# Side-chain swaps in a nanobody designed against ribonuclease VapC

The target is ribonuclease VapC from the Bacteroidota/Chlorobiota group.

Target sequence: MILLDTHIWLWWLLGDVNLSEKERKVIDQKASTGELAISWVSVWEAEMLERKGRITLNPGFSEWIRAALATRAATLLIADTDVVIAQRELPDSFHTDPADRLIVATSILSGYPLATHDTRIADSGACNIWKP

Starting nanobody, numbered sequentially along the chain: EVQLLESGGGEVQPGGSLRLSCAASGFTFSKSMMSWYRQAPGKQREWVSTIISTGITGYAESVKGRFTISRDNAKNTLYLQMSSLRAEDTAVYYCARFEFSGPGDDPSDLNVWGQGTLVTVKP

Structure prediction before any mutation:
Amino acid sequence: MILLDTHIWLWWLLGDVNLSEKERKVIDQKASTGELAISWVSVWEAEMLERKGRITLNPGFSEWIRAALATRAATLLIADTDVVIAQRELPDSFHTDPADRLIVATSILSGYPLATHDTRIADSGACNIWKP
Amino acid sequence: EVQLLESGGGEVQPGGSLRLSCAASGFTFSKSMMSWYRQAPGKQREWVSTIISTGITGYAESVKGRFTISRDNAKNTLYLQMSSLRAEDTAVYYCARFEFSGPGDDPSDLNVWGQGTLVTVKP
Repeated sequence: MILLDTHIWLWWLLGDVNLSEKERKVIDQKASTGELAISWVSVWEAEMLERKGRITLNPGFSEWIRAALATRAATLLIADTDVVIAQRELPDSFHTDPADRLIVATSILSGYPLATHDTRIADSGACNIWKP
Repeated sequence: EVQLLESGGGEVQPGGSLRLSCAASGFTFSKSMMSWYRQAPGKQREWVSTIISTGITGYAESVKGRFTISRDNAKNTLYLQMSSLRAEDTAVYYCARFEFSGPGDDPSDLNVWGQGTLVTVKP
């Protein structure tokens, strides 16, 4: 199992060039064997980013999210009370982005390594980082 | 330029079958998430089916077991095989491409919808 952060998940589904061919090949294999996870926080983050104009999802978020989740290509992990409590144990130096904190906490609790391009998360030592 | 061109619509008897095609160009089809949508007269456009780059598929509950989405990456073509057609399946069917744009991209230059193809199931 690997946990995708929000950007890795978007790049993978939508064919974006920011996801390398090596990463895509492994993620495709994991999807076909049911070994991908995303957090529900990523669904919320995608909506917020699109609504605030920081990304664009064409033809729109509502169309995109229904299509993306209906495939069940990734297991959707719920950010429950345990995840919220666990993010409080992140190091004092960890950055304050609420979505990143909850996704990293989900990686810690699940034991799933996190796929991310965010160097602040990768360099933090807070969770295991997926290496393709 | 991104282009999506649907074909294969027509009239059919209830219980009949049709296969829709969507010819795609101007993007890396093999890496893209592709969908079919439909719009009946006087109704909102509704999602029908999706296929991702790996071939994993999803279907609206109203079409499960009757419709099959597929893709041919060598021909850059998306398909929808429709069977056991009912009067409520009468609609214009649209091929859709989904994409992500970051800051600095111009989404106004992107064609995410085809022109549509009419499917009529006789009463």

All structures and effects on binding described here are computed predictions, and none has been measured.

1. What happens to the starting binder with G58→Q in CDR2, where glycine grazes target A70 and T71, and E99→A in CDR3, where the backbone hydrogen-bonds to that of target N58? The pair ranks worse, so the start remains the current lead. Q58 rests against both target residues and bonds to the A70 backbone, while A99 keeps the backbone link. These contacts do not explain the drop.

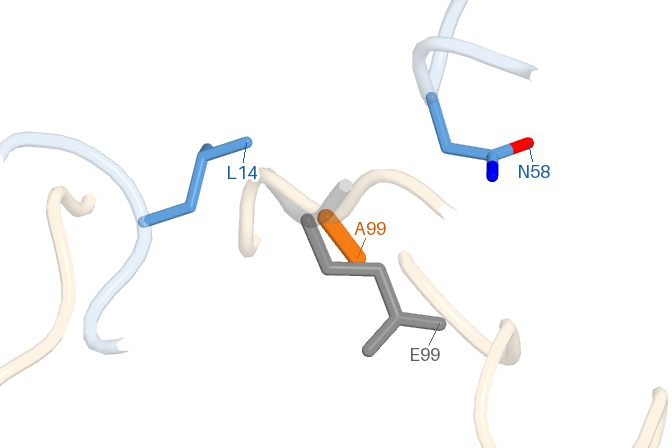
E99→A beside target L14 and N58, with the old side chain gray, the new one orange and the target's residues blue. Here and below, any dashes link polar atoms that lie close in one sampled model; the text goes by what most predictions agree on, which may be fewer bonds.

2. Binder M33 lies against target L13 and A68, and binder F98 against target P59, E63, W64 and A67. Binder G102 brushes target R54, and P103 rests on it. How does the design fare with M33→G, F98→Y, G102→L and P103→M? It ranks far worse, and the binder cannot be reliably placed on the target. Removing methionine's bulk or adding a hydroxyl in a largely nonpolar patch could be costly, but no swap can be singled out.

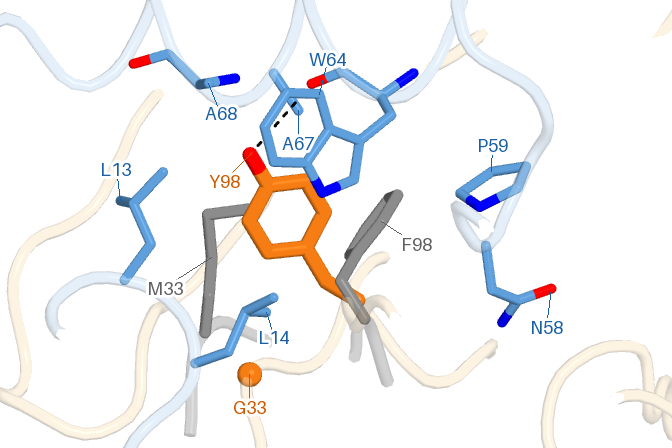
F98→Y and M33→G with target L13, P59, W64, A67 and A68.

3. Binder E99 meets target N58 through a backbone hydrogen bond. What does E99→T do alone? This trial ranks better and becomes the current lead. T99 keeps the backbone bond and adds a side-chain hydrogen bond to N58. Its short reach probably puts the hydroxyl in a useful place, and its branched shape may suit an extended backbone lying along the target strand.

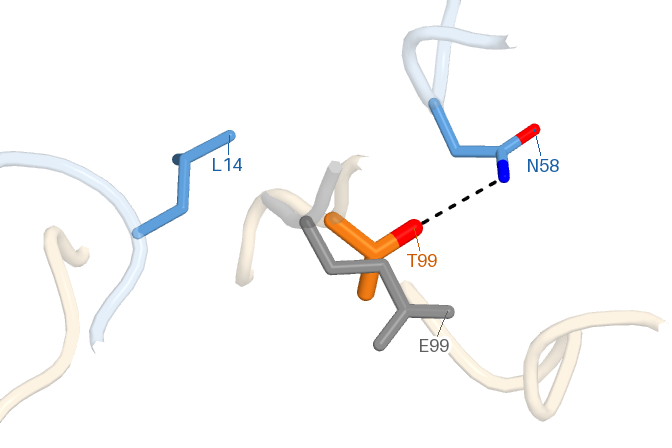
E99→T near target L14 and N58.

4. Binder F98 now covers target P59, W64 and A67, while binder F100 sits among target L10, W11, L14, I55 and L57. What follows from F98→I and F100→G? The result ranks far worse than the current lead. I98 no longer reaches P59, and G100 only skims target L14, T56 and L57. Binder K31 and M33 also lose backbone bonds to target G15 and L13. Removing both rings probably leaves hydrophobic surface poorly covered and loosens CDR1 as well.

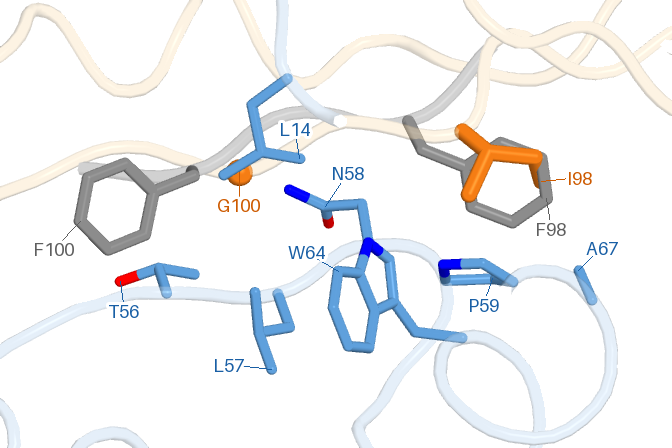
F100→G and F98→I with target L14, L57, P59, W64 and A67.

5. Binder K31 forms a salt bridge with target E21, bonds to the G15 backbone and lies against the like-charged R24. How does K31→Y fare alongside T99→H and L110→N, at positions that respectively bond to and graze target N58, and F100→N in the target's L14 patch? Together they rank far worse. Y31 hydrogen-bonds to E21 and lies against G15 and R24, H99 holds N58 by its backbone alone, and N100 touches only target L14 and I55. The lost salt bridge, threonine hydroxyl and nonpolar packing may each contribute.

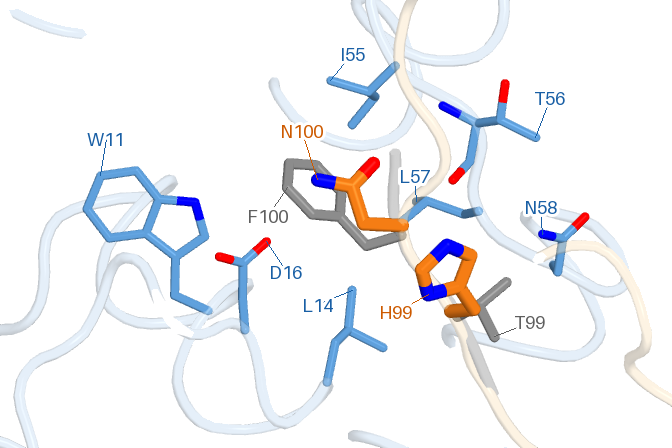
F100→N and T99→H with target W11, L14, I55, L57 and N58.

6. Binder S108 in CDR3 makes no lasting contact with the target. Does S108→N change anything? The ranking is about the same, and the swap is not kept. N108 finds no steady partner either, which likely explains why either small polar residue serves.

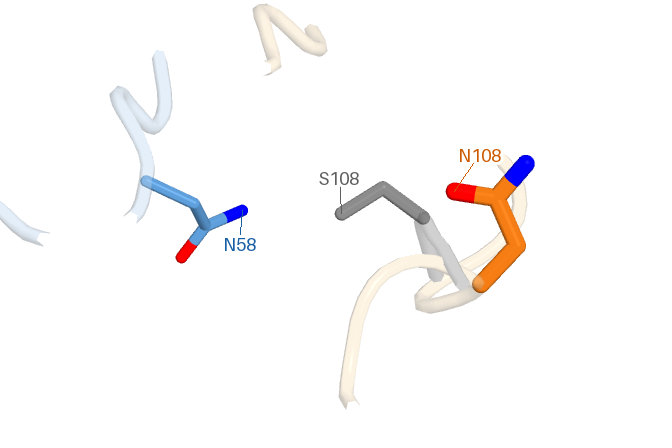
S108→N shown with target N58.

7. Binder R97, at the base of CDR3, only brushes target N58 and P59. What is the effect of R97→F? It ranks worse. F97 stays at the fringe of N58, and binder T99 loses its side-chain bond to that residue. The rigid ring may shift the loop while offering no useful packing in return.

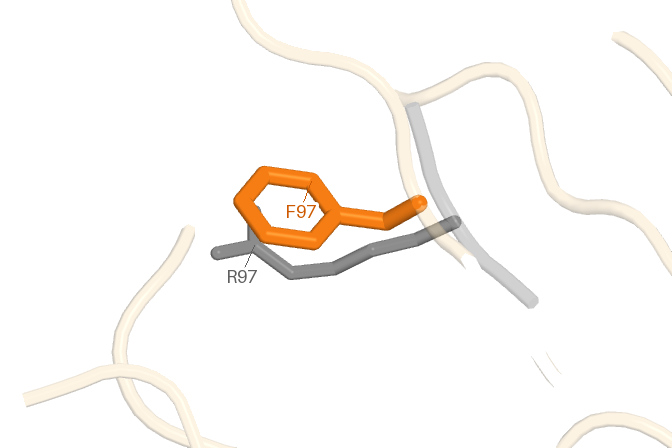
R97→F, with no target residue near enough to be drawn.

8. Binder I52 leans on target W12, and binder S53 grazes target D28. What if I52→R and S53→R accompany F98→Y and F100→Y, at the rings covering the target's W64 and L14 patches? This combination ranks far worse and yields no trustworthy arrangement of the complex. Added charge and hydroxyls near nonpolar surfaces are plausible causes. F98→Y also appears in trial 2, but neither trial isolates it.

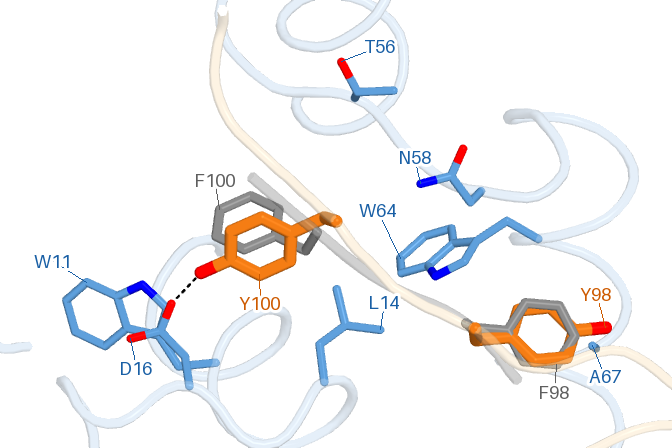
F100→Y and F98→Y with target W11, L14, W64 and A67.

9. Binder K31 pairs with target E21, binder S32 skims target L13, binder F100 fills the L14 patch, and binder S108 has no steady partner. Where do K31→N, S32→Q, F100→I and S108→N leave the design? It ranks about level with the current lead, which stays. N31 and Q32 make only glancing contacts, and N108 remains free. I100 misses target W11 but keeps L10, L14, I55 and L57, while binder S53 gains a hydrogen bond to target D28. In this setting, neither the salt bridge nor the ring at 100 seems essential.

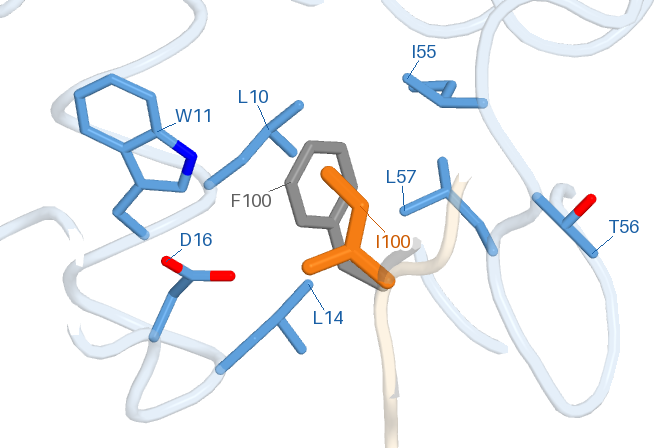
F100→I among target L10, W11, L14, I55 and L57.

10. Binder S35 sits at the edge of target A67, and binder F98 spans target P59, W64 and A67. How do S35→D and F98→L perform? They rank far worse. D35 still only grazes A67, and L98 retains W64 alone. Leucine may be too small to span this surface, and aspartate may bring an unpaired charge into a sheltered spot.

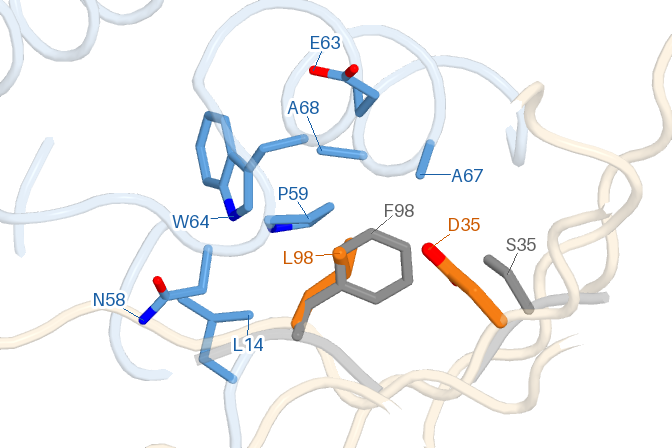
F98→L and S35→D with target P59, E63, W64 and A67.

11. What happens when F100→R alone puts a charged residue where the binder's ring meets target L10, W11, L14, I55 and L57? The ranking hardly moves, so F100 stays. R100 rests on L14 and forms a salt bridge with target D16, which may offset the lost packing. Nearby, binder S101 gains a hydrogen bond to target N58 as the T99 side chain gives one up.

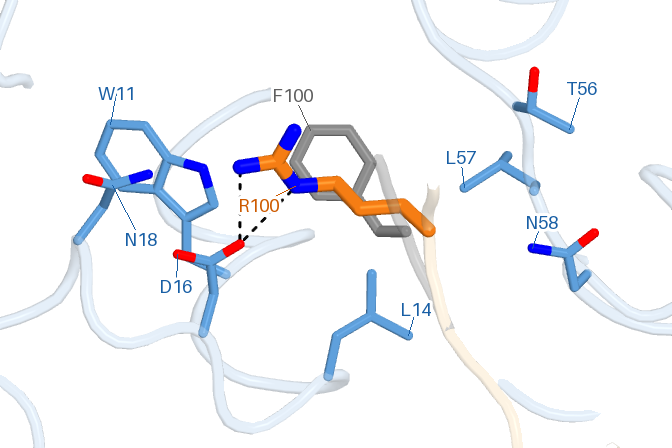
F100→R with target W11, L14, D16 and N58.

12. In CDR2, binder T50 presses against target A67 and T71, and binder G58 lightly meets target A70 and T71. What comes of T50→Y with G58→S? The design ranks far worse, with no dependable placement on the target. Tyrosine may be too large for the space against this helix, although the serine could share the blame.

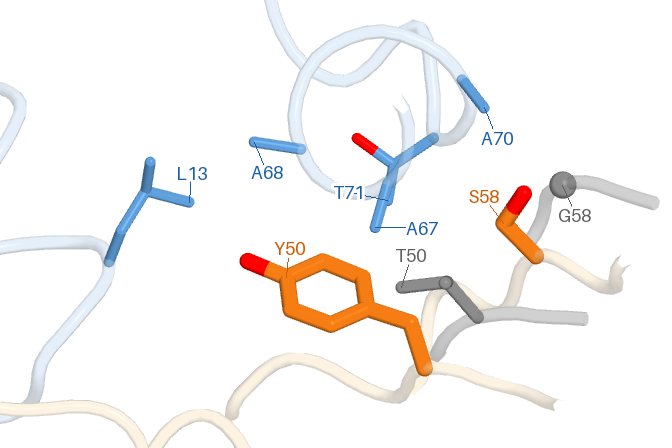
T50→Y and G58→S with target A67, A68, A70 and T71.

13. Binder T50 contacts target A67 and T71, and binder T54 contacts target D28. How do T50→V and T54→M compare? They rank better, and both enter the current lead. V50 sits on A67, while M54 reaches target S32 as well as D28. Binder M33 gains packing with target L14 and W64 but loses its backbone bond to L13, and binder V112 leaves target P59. Valine offers a nonpolar surface at threonine's size and methionine offers reach, so either could account for the gain.

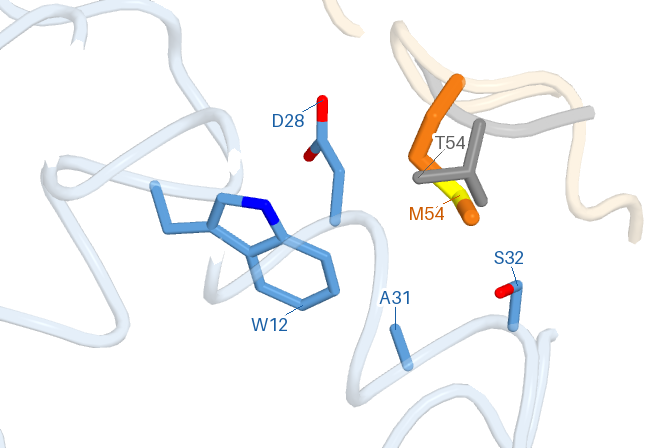
T54→M with target W12, D28, A31 and S32.

14. Binder S53 just reaches target D28, and binder P103 rests on target R54. What do S53→K and P103→Y bring? The pair ranks far worse. K53 forms a salt bridge with D28 but approaches the positive target R24, and Y103 makes a backbone bond with R54. Binder M33, M54 and I56 lose contact with target W64, S32 and A31, respectively. Charge repulsion or the loss of proline's stiffness may disturb more than the new bonds repay.

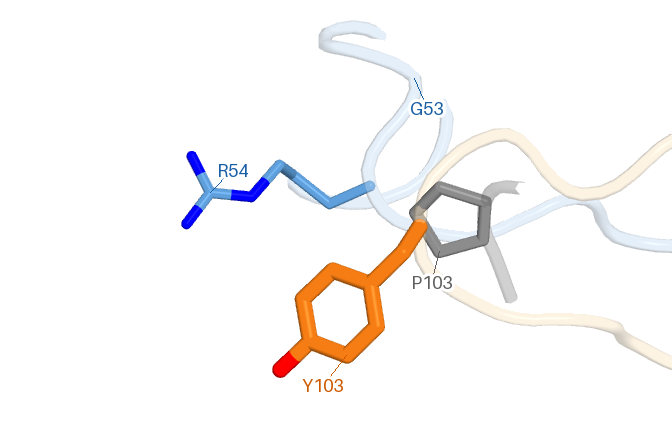
P103→Y beside target G53 and R54.

15. Binder T99 and S101 pair their backbones with target N58 and T56, and the T99 side chain also bonds to N58. What is the result of T99→Q and S101→N? This trial ranks worse. Both backbone bonds survive, but Q99 lacks the side-chain bond. That loss is a likely cause, in keeping with trial 3, though N101 may also contribute.

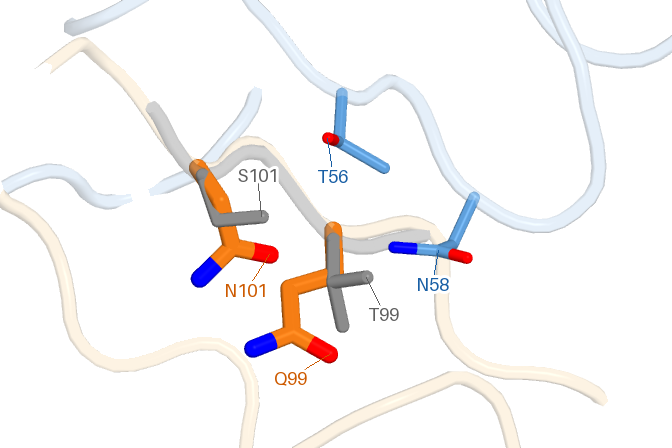
T99→Q and S101→N alongside target T56 and N58.

16. Binder I56 nestles among target A31, T71 and A73, and binder T57 skims target A70 and T71. How do I56→Q and T57→N fare with T99→I and S101→L, at the positions bonded to target N58 and T56? The set ranks far worse. I99 and L101 keep their backbone bonds and add packing, but the T99 hydroxyl bond is gone and Q56 touches only A73. Binder M54 and F100 also slip from target S32 and L57. Poorer fit in both loops probably adds up.

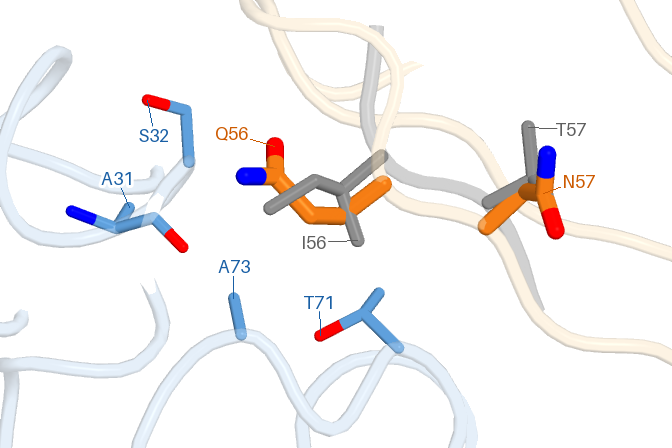
I56→Q and T57→N with target A31, S32, T71 and A73.

17. What does the binder swap I56→F do alone, where isoleucine meets target A31, T71 and A73? It ranks about the same, and I56 is retained. F56 keeps those partners and adds target S32, while binder M54 picks up target W12. The site seems to accept a larger hydrophobic group without rewarding it.

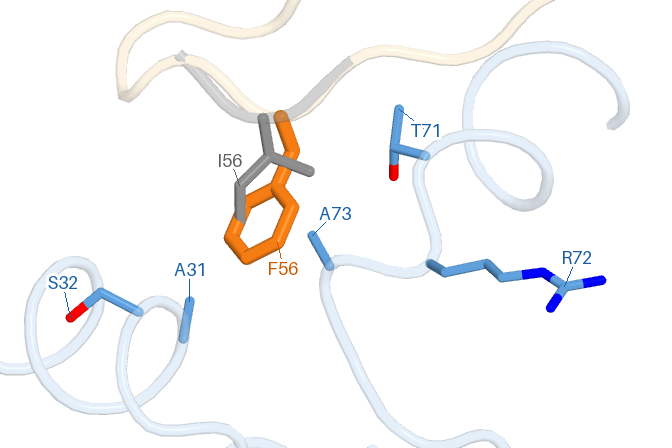
I56→F with target A31, S32, T71 and A73.

18. Binder R97 brushes target N58 and P59, and binder F100 occupies the L14 patch, now touching target D16 too. Binder G102 grazes target R54 and I55, and binder P103 lies on R54. What happens with R97→L, F100→M, G102→K and P103→L? The design ranks better and becomes the current lead. M100 contacts target L10, L14, I55 and L57, while L97, K102 and L103 touch the target only lightly. Binder V112 regains P59, and binder M33 loses L14. Flexible methionine or a resettled CDR3 may help, but the contacts do not reveal which swap matters.

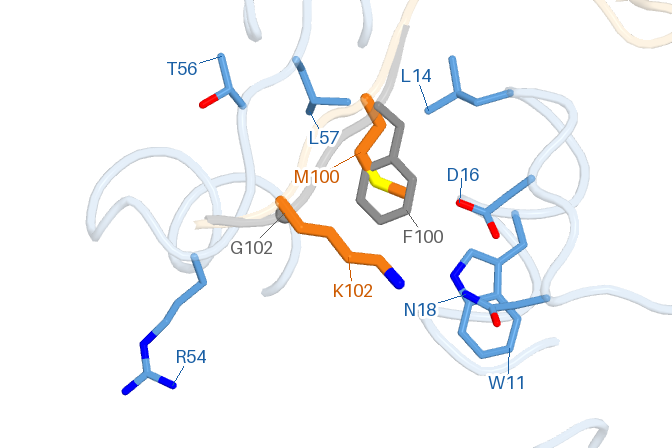
F100→M and G102→K with target L14, N18, R54 and L57.

The best design overall comes from trial 18 and ranks far better than the start, with a confidently predicted interface. It carries T50→V, T54→M, R97→L, E99→T, F100→M, G102→K and P103→L.

Final nanobody: EVQLLESGGGEVQPGGSLRLSCAASGFTFSKSMMSWYRQAPGKQREWVSVIISMGITGYAESVKGRFTISRDNAKNTLYLQMSSLRAEDTAVYYCALFTMSKLGDDPSDLNVWGQGTLVTVKP

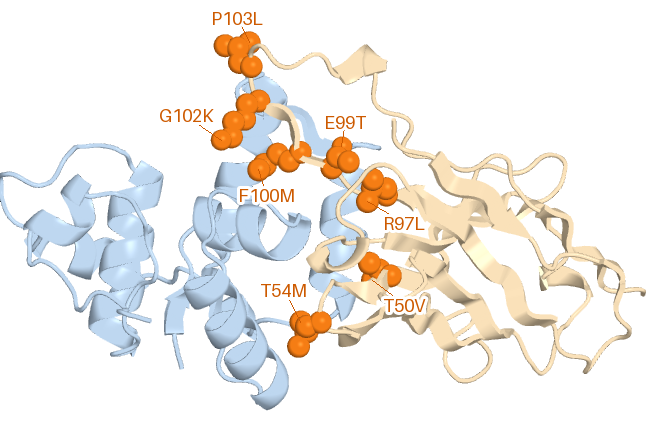
The whole final complex, with the target pale blue, the binder pale orange and side chains that differ from the start as orange spheres.

Against this target, the predictions favor a largely hydrophobic binder face beside a CDR3 backbone paired with target T56 and N58. Binder positions 99 and 101 supply that pairing, and threonine at 99, with its extra bond to N58, is the only improvement traced to a single swap. Binder F98 spans target P59, E63, W64 and A67. Every variant replacing it ranks far worse, though always with other swaps present.

Binder position 100 is more permissive. Phenylalanine, isoleucine and methionine all cover the target's L14 patch, and arginine appears to compensate by reaching target D16. Glycine, asparagine and tyrosine there occur only in combinations that rank far worse.

Along the target's helices, the favored binder keeps M33 and I52, with compact valine at 50, methionine at 54 and a hydrophobic side chain at 56. Its framework residues Y37, W47 and W113 extend the contact. The predictions argue against phenylalanine at binder position 97 and, less certainly because the swaps come in groups, against a bulky ring at 50, negative charge at 35, positive charge at 52 or 53, and a polar residue at 56. A new hydrogen bond or salt bridge is not enough to expect tighter binding when the surrounding packing suffers.